The starting design is a helical minibinder of 93 residues, set against a DUF6898 domain-containing protein from Alphaproteobacteria.

The target reads: MNYAPDTGRGAGQPVRLGEVLFEFSAVGNSVKVCAVDTDTLVEATIFGPVSAGEPALRHAALQKLRYVLRKKQAEADTNKRLYA

The starting design reads: SMYEDIDEALDLMDKDLLKKFKAFLKEMKEAVKKGVSDLKQYFMMQKFWNENKKSFKSKDPQKTFFLYLGGLQMAEDEEDYDDLIEMVEKKLQ

Folding the sequences together gives this model.
Amino acid sequence: MNYAPDTGRGAGQPVRLGEVLFEFSAVGNSVKVCAVDTDTLVEATIFGPVSAGEPALRHAALQKLRYVLRKKQAEADTNKRLYA
Amino acid sequence: SMYEDIDEALDLMDKDLLKKFKAFLKEMKEAVKKGVSDLKQYFMMQKFWNENKKSFKSKDPQKTFFLYLGGLQMAEDEEDYDDLIEMVEKKLQ
Repeated sequence: MNYAPDTGRGAGQPVRLGEVLFEFSAVGNSVKVCAVDTDTLVEATIFGPVSAGEPALRHAALQKLRYVLRKKQAEADTNKRLYA
Repeated sequence: SMYEDIDEALDLMDKDLLKKFKAFLKEMKEAVKKGVSDLKQYFMMQKFWNENKKSFKSKDPQKTFFLYLGGLQMAEDEEDYDDLIEMVEKKLQ
């Protein structure tokens, strides 16, 4: 699946990731997906139906991981600058 | 924006459903505040969808579910839920 880069979301600076590890675990009729950025050890968790398929679930987990990392960077950068 | 998927799902909700969703978002905010597990939060999201899916103005319920679920799961903390509530309030004006 070829998605556009995440270049338009955070002031033109995409979040850099190291190698990302994914863990899939069955939970009833759903799947838990944990994505971990090995450079920062930050992780994100999503759940979805088995019917969504592994590529869509991996993509969702990766997008949440990018969001979590971007939010942590914004907090470190004195996050009020954009809103002044 | 990071909320594009949920914003698209909100456009498929009528005012009655938006009011129900706003109440649900407040419930989710409380769940996060109390430390409710990610798994239970997911089941809450799934339950709201299952109870309301026929009320969405969608010709493709599966796509709508993925926009709803994917967008909603981006919320990490209480501040994120406050942002979502504000988005719903704007749609209700």

The binder's third helix lays Asp38, Leu39 and Tyr42 against target strands bearing Val27, Ser30 and Phe47. Its fourth helix runs from the target's Pro49 to a helix bearing Lys64, Tyr67 and Lys71, where the binder's Glu76, Asp77 and Asp80 meet the lysines.

Nothing here has been made or tested; all structures and binding effects are computed. Each mutant is built from, and compared with, the incumbent, the best design so far. Mutations always belong to the binder.

Problem. Do Y3I, Q73N and D77N weaken predicted binding?

Solution. Yes, greatly, and the mutant cannot be placed reliably. In the incumbent, Tyr3 brushes target Tyr67, Gln73 hydrogen-bonds to the backbone of target Phe47, and Asp77 forms a salt bridge with target Lys71. Asparagine shortens the glutamine and neutralizes the aspartate, and either change could matter.

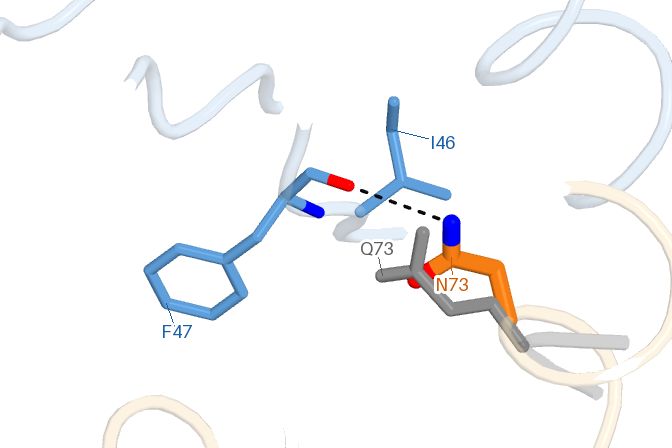
Q73N beside target Ile46 and Phe47, with the old side chain gray, the new one orange and target residues blue. These views use one predicted model apiece and draw its polar contacts as dashes; the text goes by what most predictions agree on, which may be fewer bonds.

Problem. Could M74L, D77F and D80I give the binder a tighter hold?

Solution. No, the predicted hold is far looser. The binder shifts, and Leu74 keeps target Lys64 but loses Gln63 and Tyr67. Phe77 and Ile80 both touch target Tyr67, but neither can pair with Lys71 as the aspartates do. Although binder Glu79 takes up that pairing, nonpolar contact seems a poor exchange here.

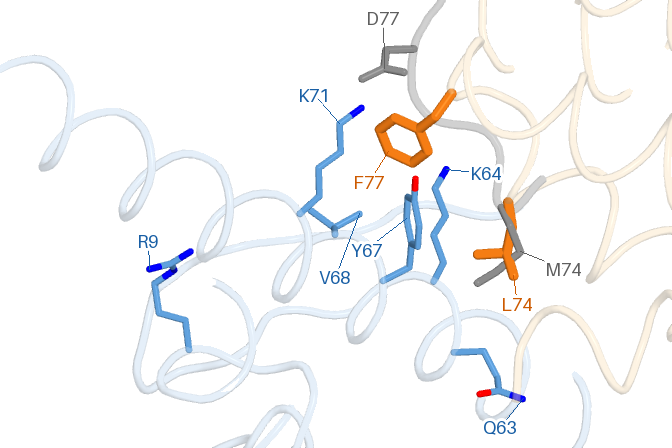
M74L and D77F with target Gln63, Lys64, Tyr67, Val68 and Lys71.

Problem. In what direction, if any, do L39M, Y42S, F65L and D80Q move predicted binding?

Solution. Steeply downward, with no dependable placement. Serine lacks the ring that lets Tyr42 cover target Phe47 and Gly48 while hydrogen-bonding to Ser30. Glutamine lacks Asp80's charge, and the side chains facing target Val27 and Pro49 change shape too, so blame cannot be assigned.

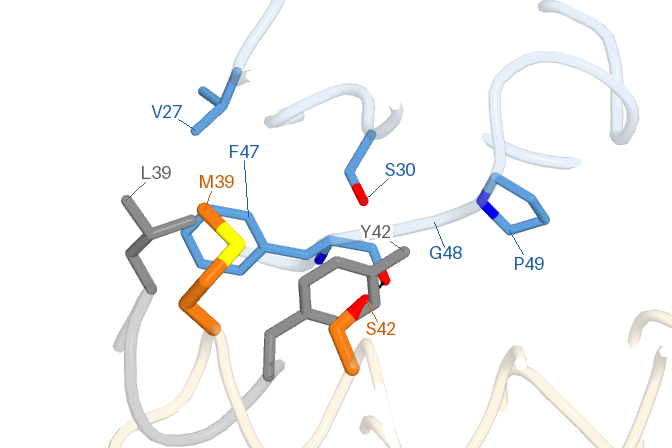
Y42S and L39M with target Val27, Ser30, Phe47, Gly48 and Pro49.

Problem. Where does the mutant with L39Y, Q73L, M74S and E76D stand against the incumbent?

Solution. Far behind in predicted binding, its position uncertain. Leucine lacks Gln73's hydrogen-bonding amide, and serine offers little of Met74's surface to the target helix. Tyr39 adds bulk where leucine meets target Val27 and Phe47, while Asp76 shortens the acid serving Lys64. Any of these may contribute.

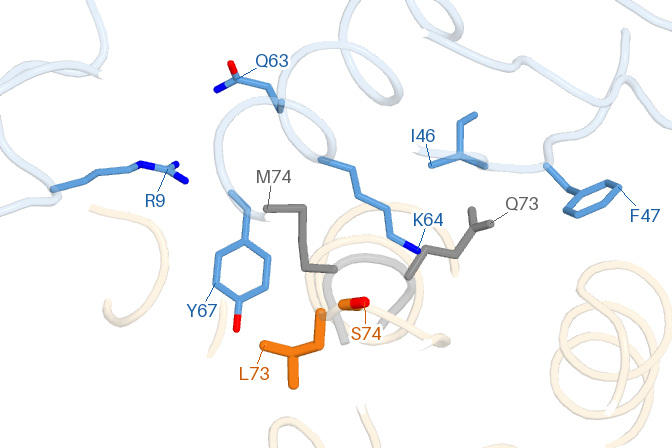
M74S and Q73L, laid onto the earlier design's pose, with target Ile46, Phe47, Gln63, Lys64 and Tyr67.

Problem. Do M74V and E79L weaken predicted binding?

Solution. Yes, severely, and no trustworthy complex emerges. Glu79 only grazes target Lys71, whereas Met74 lies along Gln63, Lys64 and Tyr67. Valine, like leucine and serine, lacks methionine's reach, which makes position 74 the likelier cause.

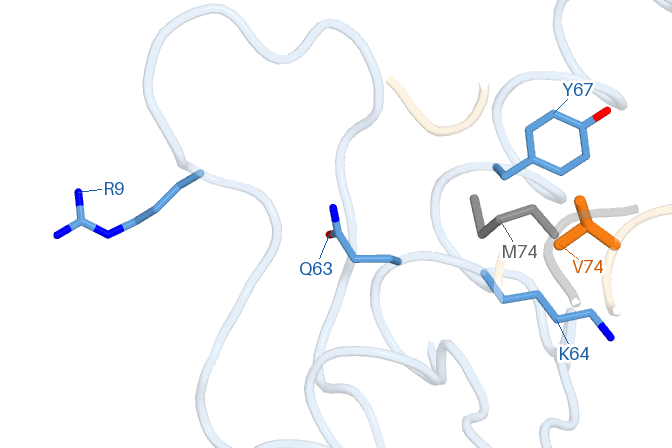
M74V with target Gln63, Lys64 and Tyr67.

Problem. Could S1Y and Y42L tighten the hold?

Solution. No, the computed hold is much looser and the placement unreliable. Ser1 has no lasting target contact, so suspicion falls on Tyr42. Leucine stays hydrophobic but offers neither a flat ring for target Phe47 and Gly48 nor a hydroxyl for Ser30.

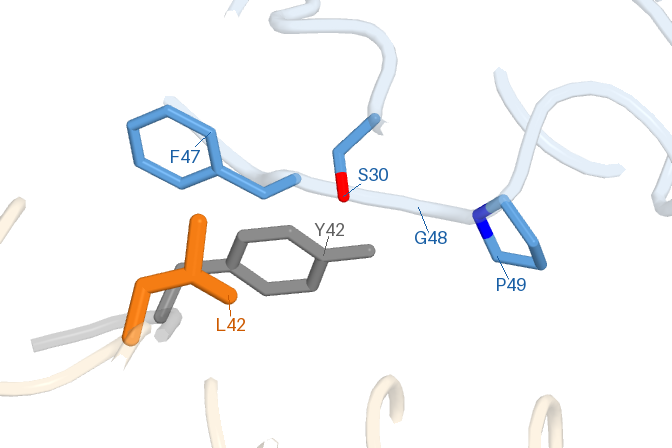
Y42L with target Ser30, Phe47, Gly48 and Pro49.

Problem. Which way, if at all, do M2Q and L69E move predicted binding?

Solution. Downward. Gln2 still rests on target Tyr67, and Glu69, like the leucine, skims Phe47, Gly48 and Pro49. Binder Glu79 gains a salt bridge to target Lys71, but Tyr42 loses target Gly48. A charge beside this nonpolar patch is plausibly unwelcome.

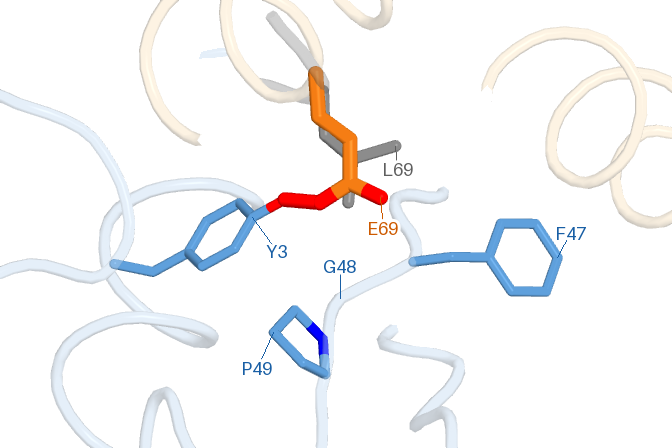
L69E with target Phe47, Gly48 and Pro49.

Problem. Where do Q73F and A75T leave the binder relative to the incumbent?

Solution. Far behind, by prediction. Phe73 keeps a backbone hydrogen bond with target Lys64 but loses Ile46 and the bond to Phe47, while Thr75 loses alanine's faint touch on Lys64. The binder shifts, gaining contacts through Met2, Tyr3 and Gln62 but giving up others at target Val27, Gly48 and Pro49. The ring probably fits poorly where the amide sits.

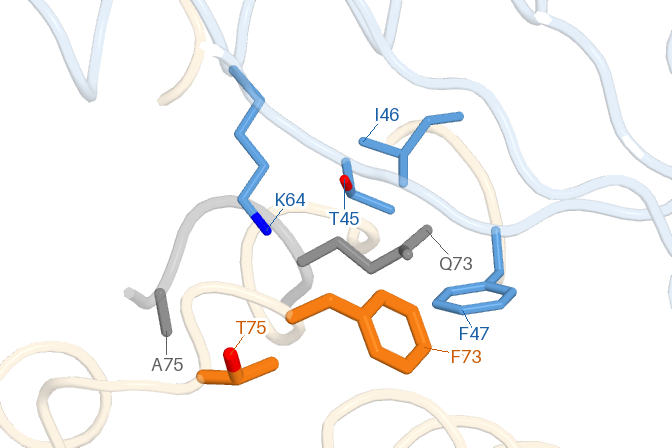
Q73F and A75T with target Thr45, Ile46, Phe47 and Lys64.

Problem. Do D5L, L10M and G70T weaken predicted binding?

Solution. No, they strengthen it, and this mutant becomes the incumbent. Thr70 reaches target Ala60, where glycine has no side chain to offer. Leu5 newly brushes target Gln63, and position 10 stays out of contact. Binder Phe66 spreads onto target Ala56, Leu57 and Ala60, though Asp38 eases off Phe47. Filling space beside Ala60 may help, but no mutation is tested alone.

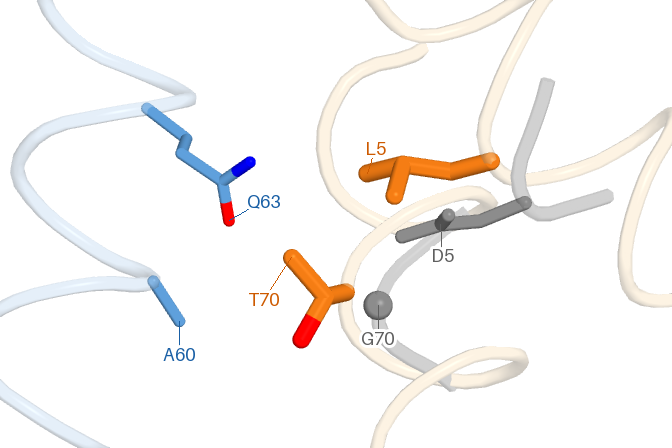
G70T and D5L with target Ala60 and Gln63.

Problem. Could F65Y and Q73R give a tighter hold?

Solution. No, a far looser one is predicted. Arg73 preserves the hydrogen bonds but no longer nestles against target Phe47, and Tyr65 only grazes Pro49. Binder Phe66 loses target Pro49, Ala52 and Ala56. The longer, charged arginine may unsettle the fit despite those surviving bonds.

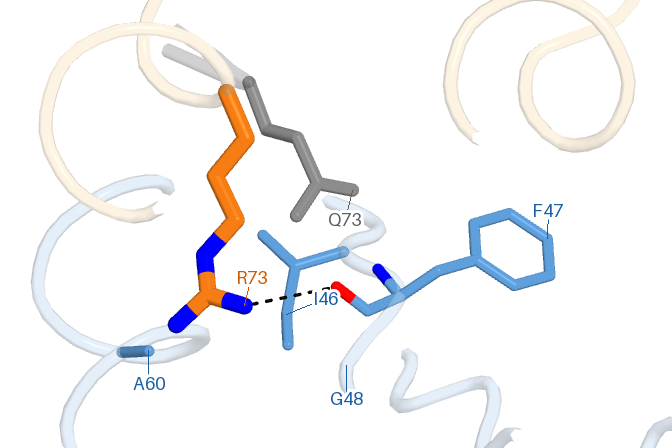
Q73R with target Ile46, Phe47, Gly48 and Ala60.

Problem. In what direction, if any, do M2F, D38N, E76D and D77P move predicted binding?

Solution. Downward. Phe2 keeps target Tyr67 and Asn38 remains marginal. The shorter Asp76 leaves target Lys64 and Val68 for Lys71, whose salt bridges to binder positions 77 and 80 disappear. Binder Glu79 steps in, but Phe66 also loses target Pro49. Scrambling the acidic loop is a plausible cost.

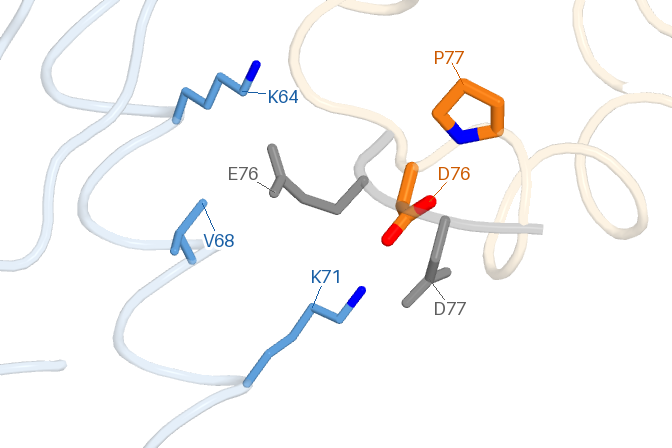
E76D and D77P with target Lys64, Val68 and Lys71.

Problem. Where does the mutant with Y3N, Q62M, F65I and E76D stand?

Solution. Behind the incumbent in computed binding. Asp76 again forms no salt bridge with target Lys64, suggesting that glutamate's length matters. Ile65 loses target Pro49, as does binder Phe66, which also leaves Leu57 and Ala60. Positions 3 and 62 have little contact before or after.

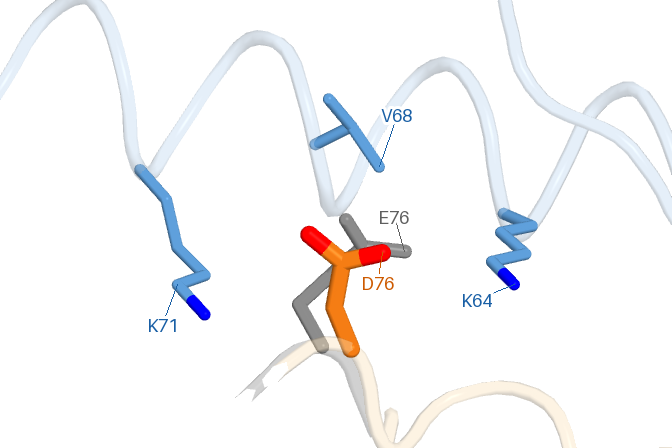
E76D with target Lys64, Val68 and Lys71.

Problem. Do F66V, Q73N and E76Q weaken predicted binding?

Solution. Yes, by a wide margin. Val66 merely skims target Ala52 and Ala56 and seems too short to reach Pro49. Neutral Gln76 gives up the salt bridge to target Lys64 and settles against Tyr67. Asn73 retains the hydrogen bonds, so the visible losses lie mostly elsewhere.

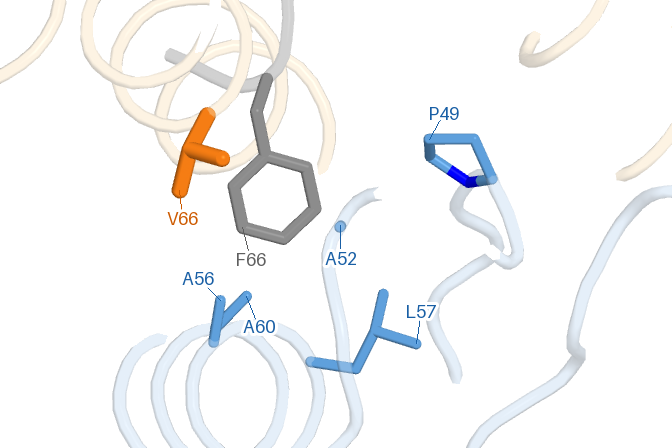
F66V with target Pro49, Ala52, Ala56, Leu57 and Ala60.

Problem. Could D38E and F43Y tighten the hold?

Solution. Yes, the predicted hold is tighter, and both mutations pass into the new incumbent. Asp38 only brushes target Thr45 and Phe47, but glutamate, one carbon longer, forms a salt bridge with Lys64. Tyr43 adds a light touch on target Val27. The charge pair is the likelier benefit, though the two changes are not separated.

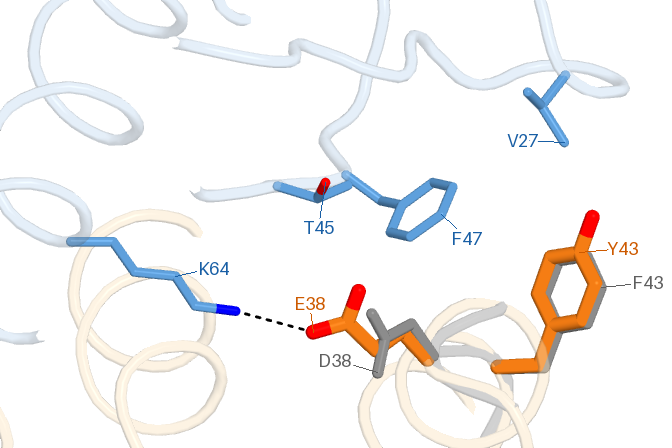
D38E and F43Y with target Val27, Thr45, Phe47 and Lys64.

Problem. Which way, if at all, do E38M, L39M, L69F and Q73D move predicted binding?

Solution. Sharply downward, leaving no credible placement. Met38 cannot form the salt bridge to target Lys64, and aspartate lacks the hydrogen-bond donor that Gln73 can offer Phe47's backbone. Met39 and Phe69 also reshape side chains facing target Phe47 and Pro49, so several causes are possible.

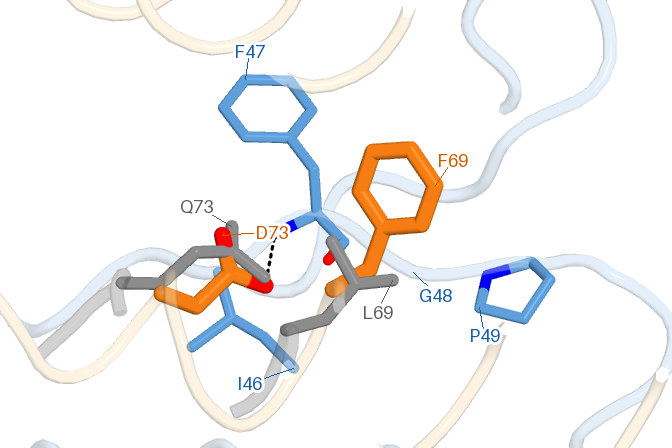
Q73D and L69F with target Ile46, Phe47, Gly48 and Pro49.

Problem. Where do A9V, P61K and E86K leave the binder?

Solution. Behind the incumbent, as modelled. None of these positions steadily touches the target before or after. Binder Glu76 gains target Tyr67 while Met2 loses it, and Phe66 leaves target Leu57 and Ala60. The effect appears indirect, and the contacts do not explain it.

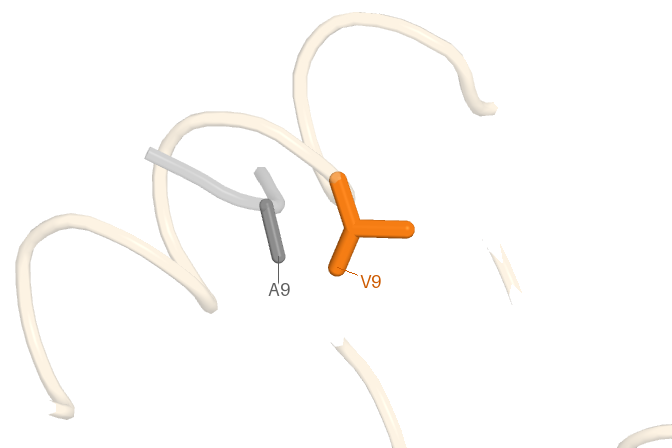
A9V, with no target residue close enough to be drawn.

Problem. Do Y43I and Q73A weaken predicted binding?

Solution. Yes, heavily, and the binder's position becomes uncertain. Tyr43 has only slight contact with target Val27, whereas Gln73 fits against Ile46 and Phe47 and bonds to the latter's backbone. Alanine has neither that reach nor the amide, making it the stronger suspect.

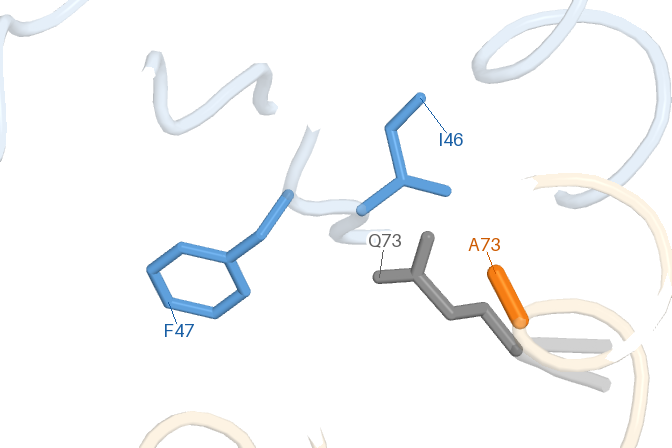
Q73A with target Ile46 and Phe47.

Problem. Could L12V, F65Y, F66M and Y81W give a tighter hold?

Solution. Yes, a tighter hold is predicted, and this mutant takes over as incumbent. Tyr65 keeps target Pro49, so the earlier setback with F65Y more likely reflects Q73R. Met66 holds target Pro49 and Ala52 while giving up Ala56, Leu57 and Ala60. Positions 12 and 81 remain out of contact. The contacts do not explain the gain, but they suggest that Phe66's wider footprint is dispensable.

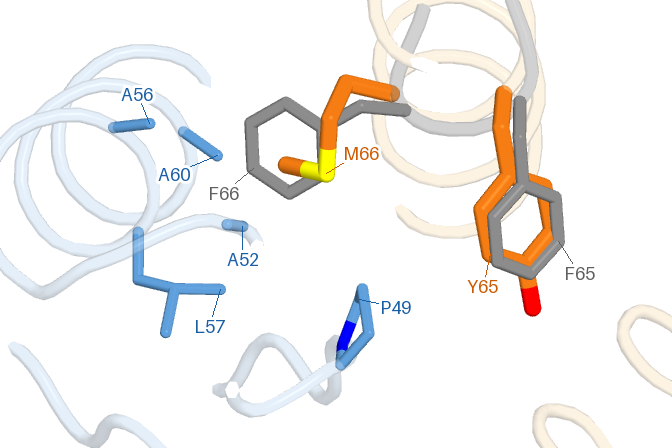
F66M and F65Y with target Pro49, Ala52, Ala56, Leu57 and Ala60.

This incumbent is the best design overall, carrying D5L, L10M, L12V, D38E, F43Y, F65Y, F66M, G70T and Y81W. Its predicted binding is far better than the starting design's, and its interface is modelled with confidence.

The final design reads: SMYELIDEAMDVMDKDLLKKFKAFLKEMKEAVKKGVSELKQYYMMQKFWNENKKSFKSKDPQKTYMLYLTGLQMAEDEEDWDDLIEMVEKKLQ

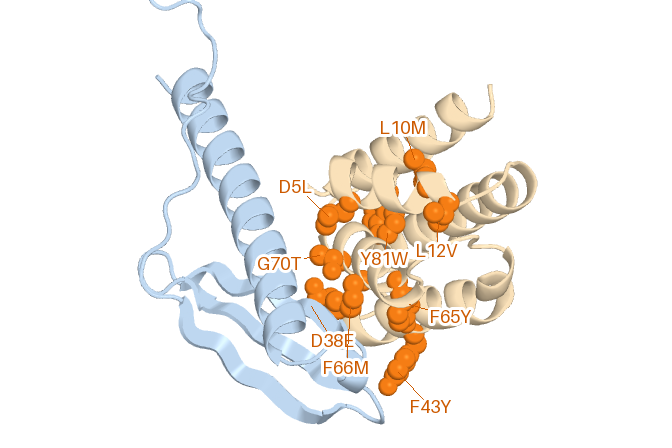
The whole final complex, with the target pale blue, the binder pale orange and side chains that differ from the start as orange spheres.

What does this target want from a binder? Since the mutations come in groups, each preference is an inference. Along the target's strands, the predictions favor Leu39 against Val27 and Phe47, Tyr42 with its hydroxyl at Ser30, and Gln73 bonded to Phe47's backbone. Every mutant that replaces any of these fares much worse. Around target Pro49, they favor an aromatic ring at binder position 65 and a long nonpolar side chain at 66.

Along the target's helix, they favor Thr70 beside Ala60, Met74 across Lys64 and Tyr67, glutamates at 38 and 76 for Lys64, and aspartates at 77 and 80 for Lys71. They disfavor shortening or neutralizing those acids, shrinking the side chains at 42, 66 or 74, and putting a charge at 69.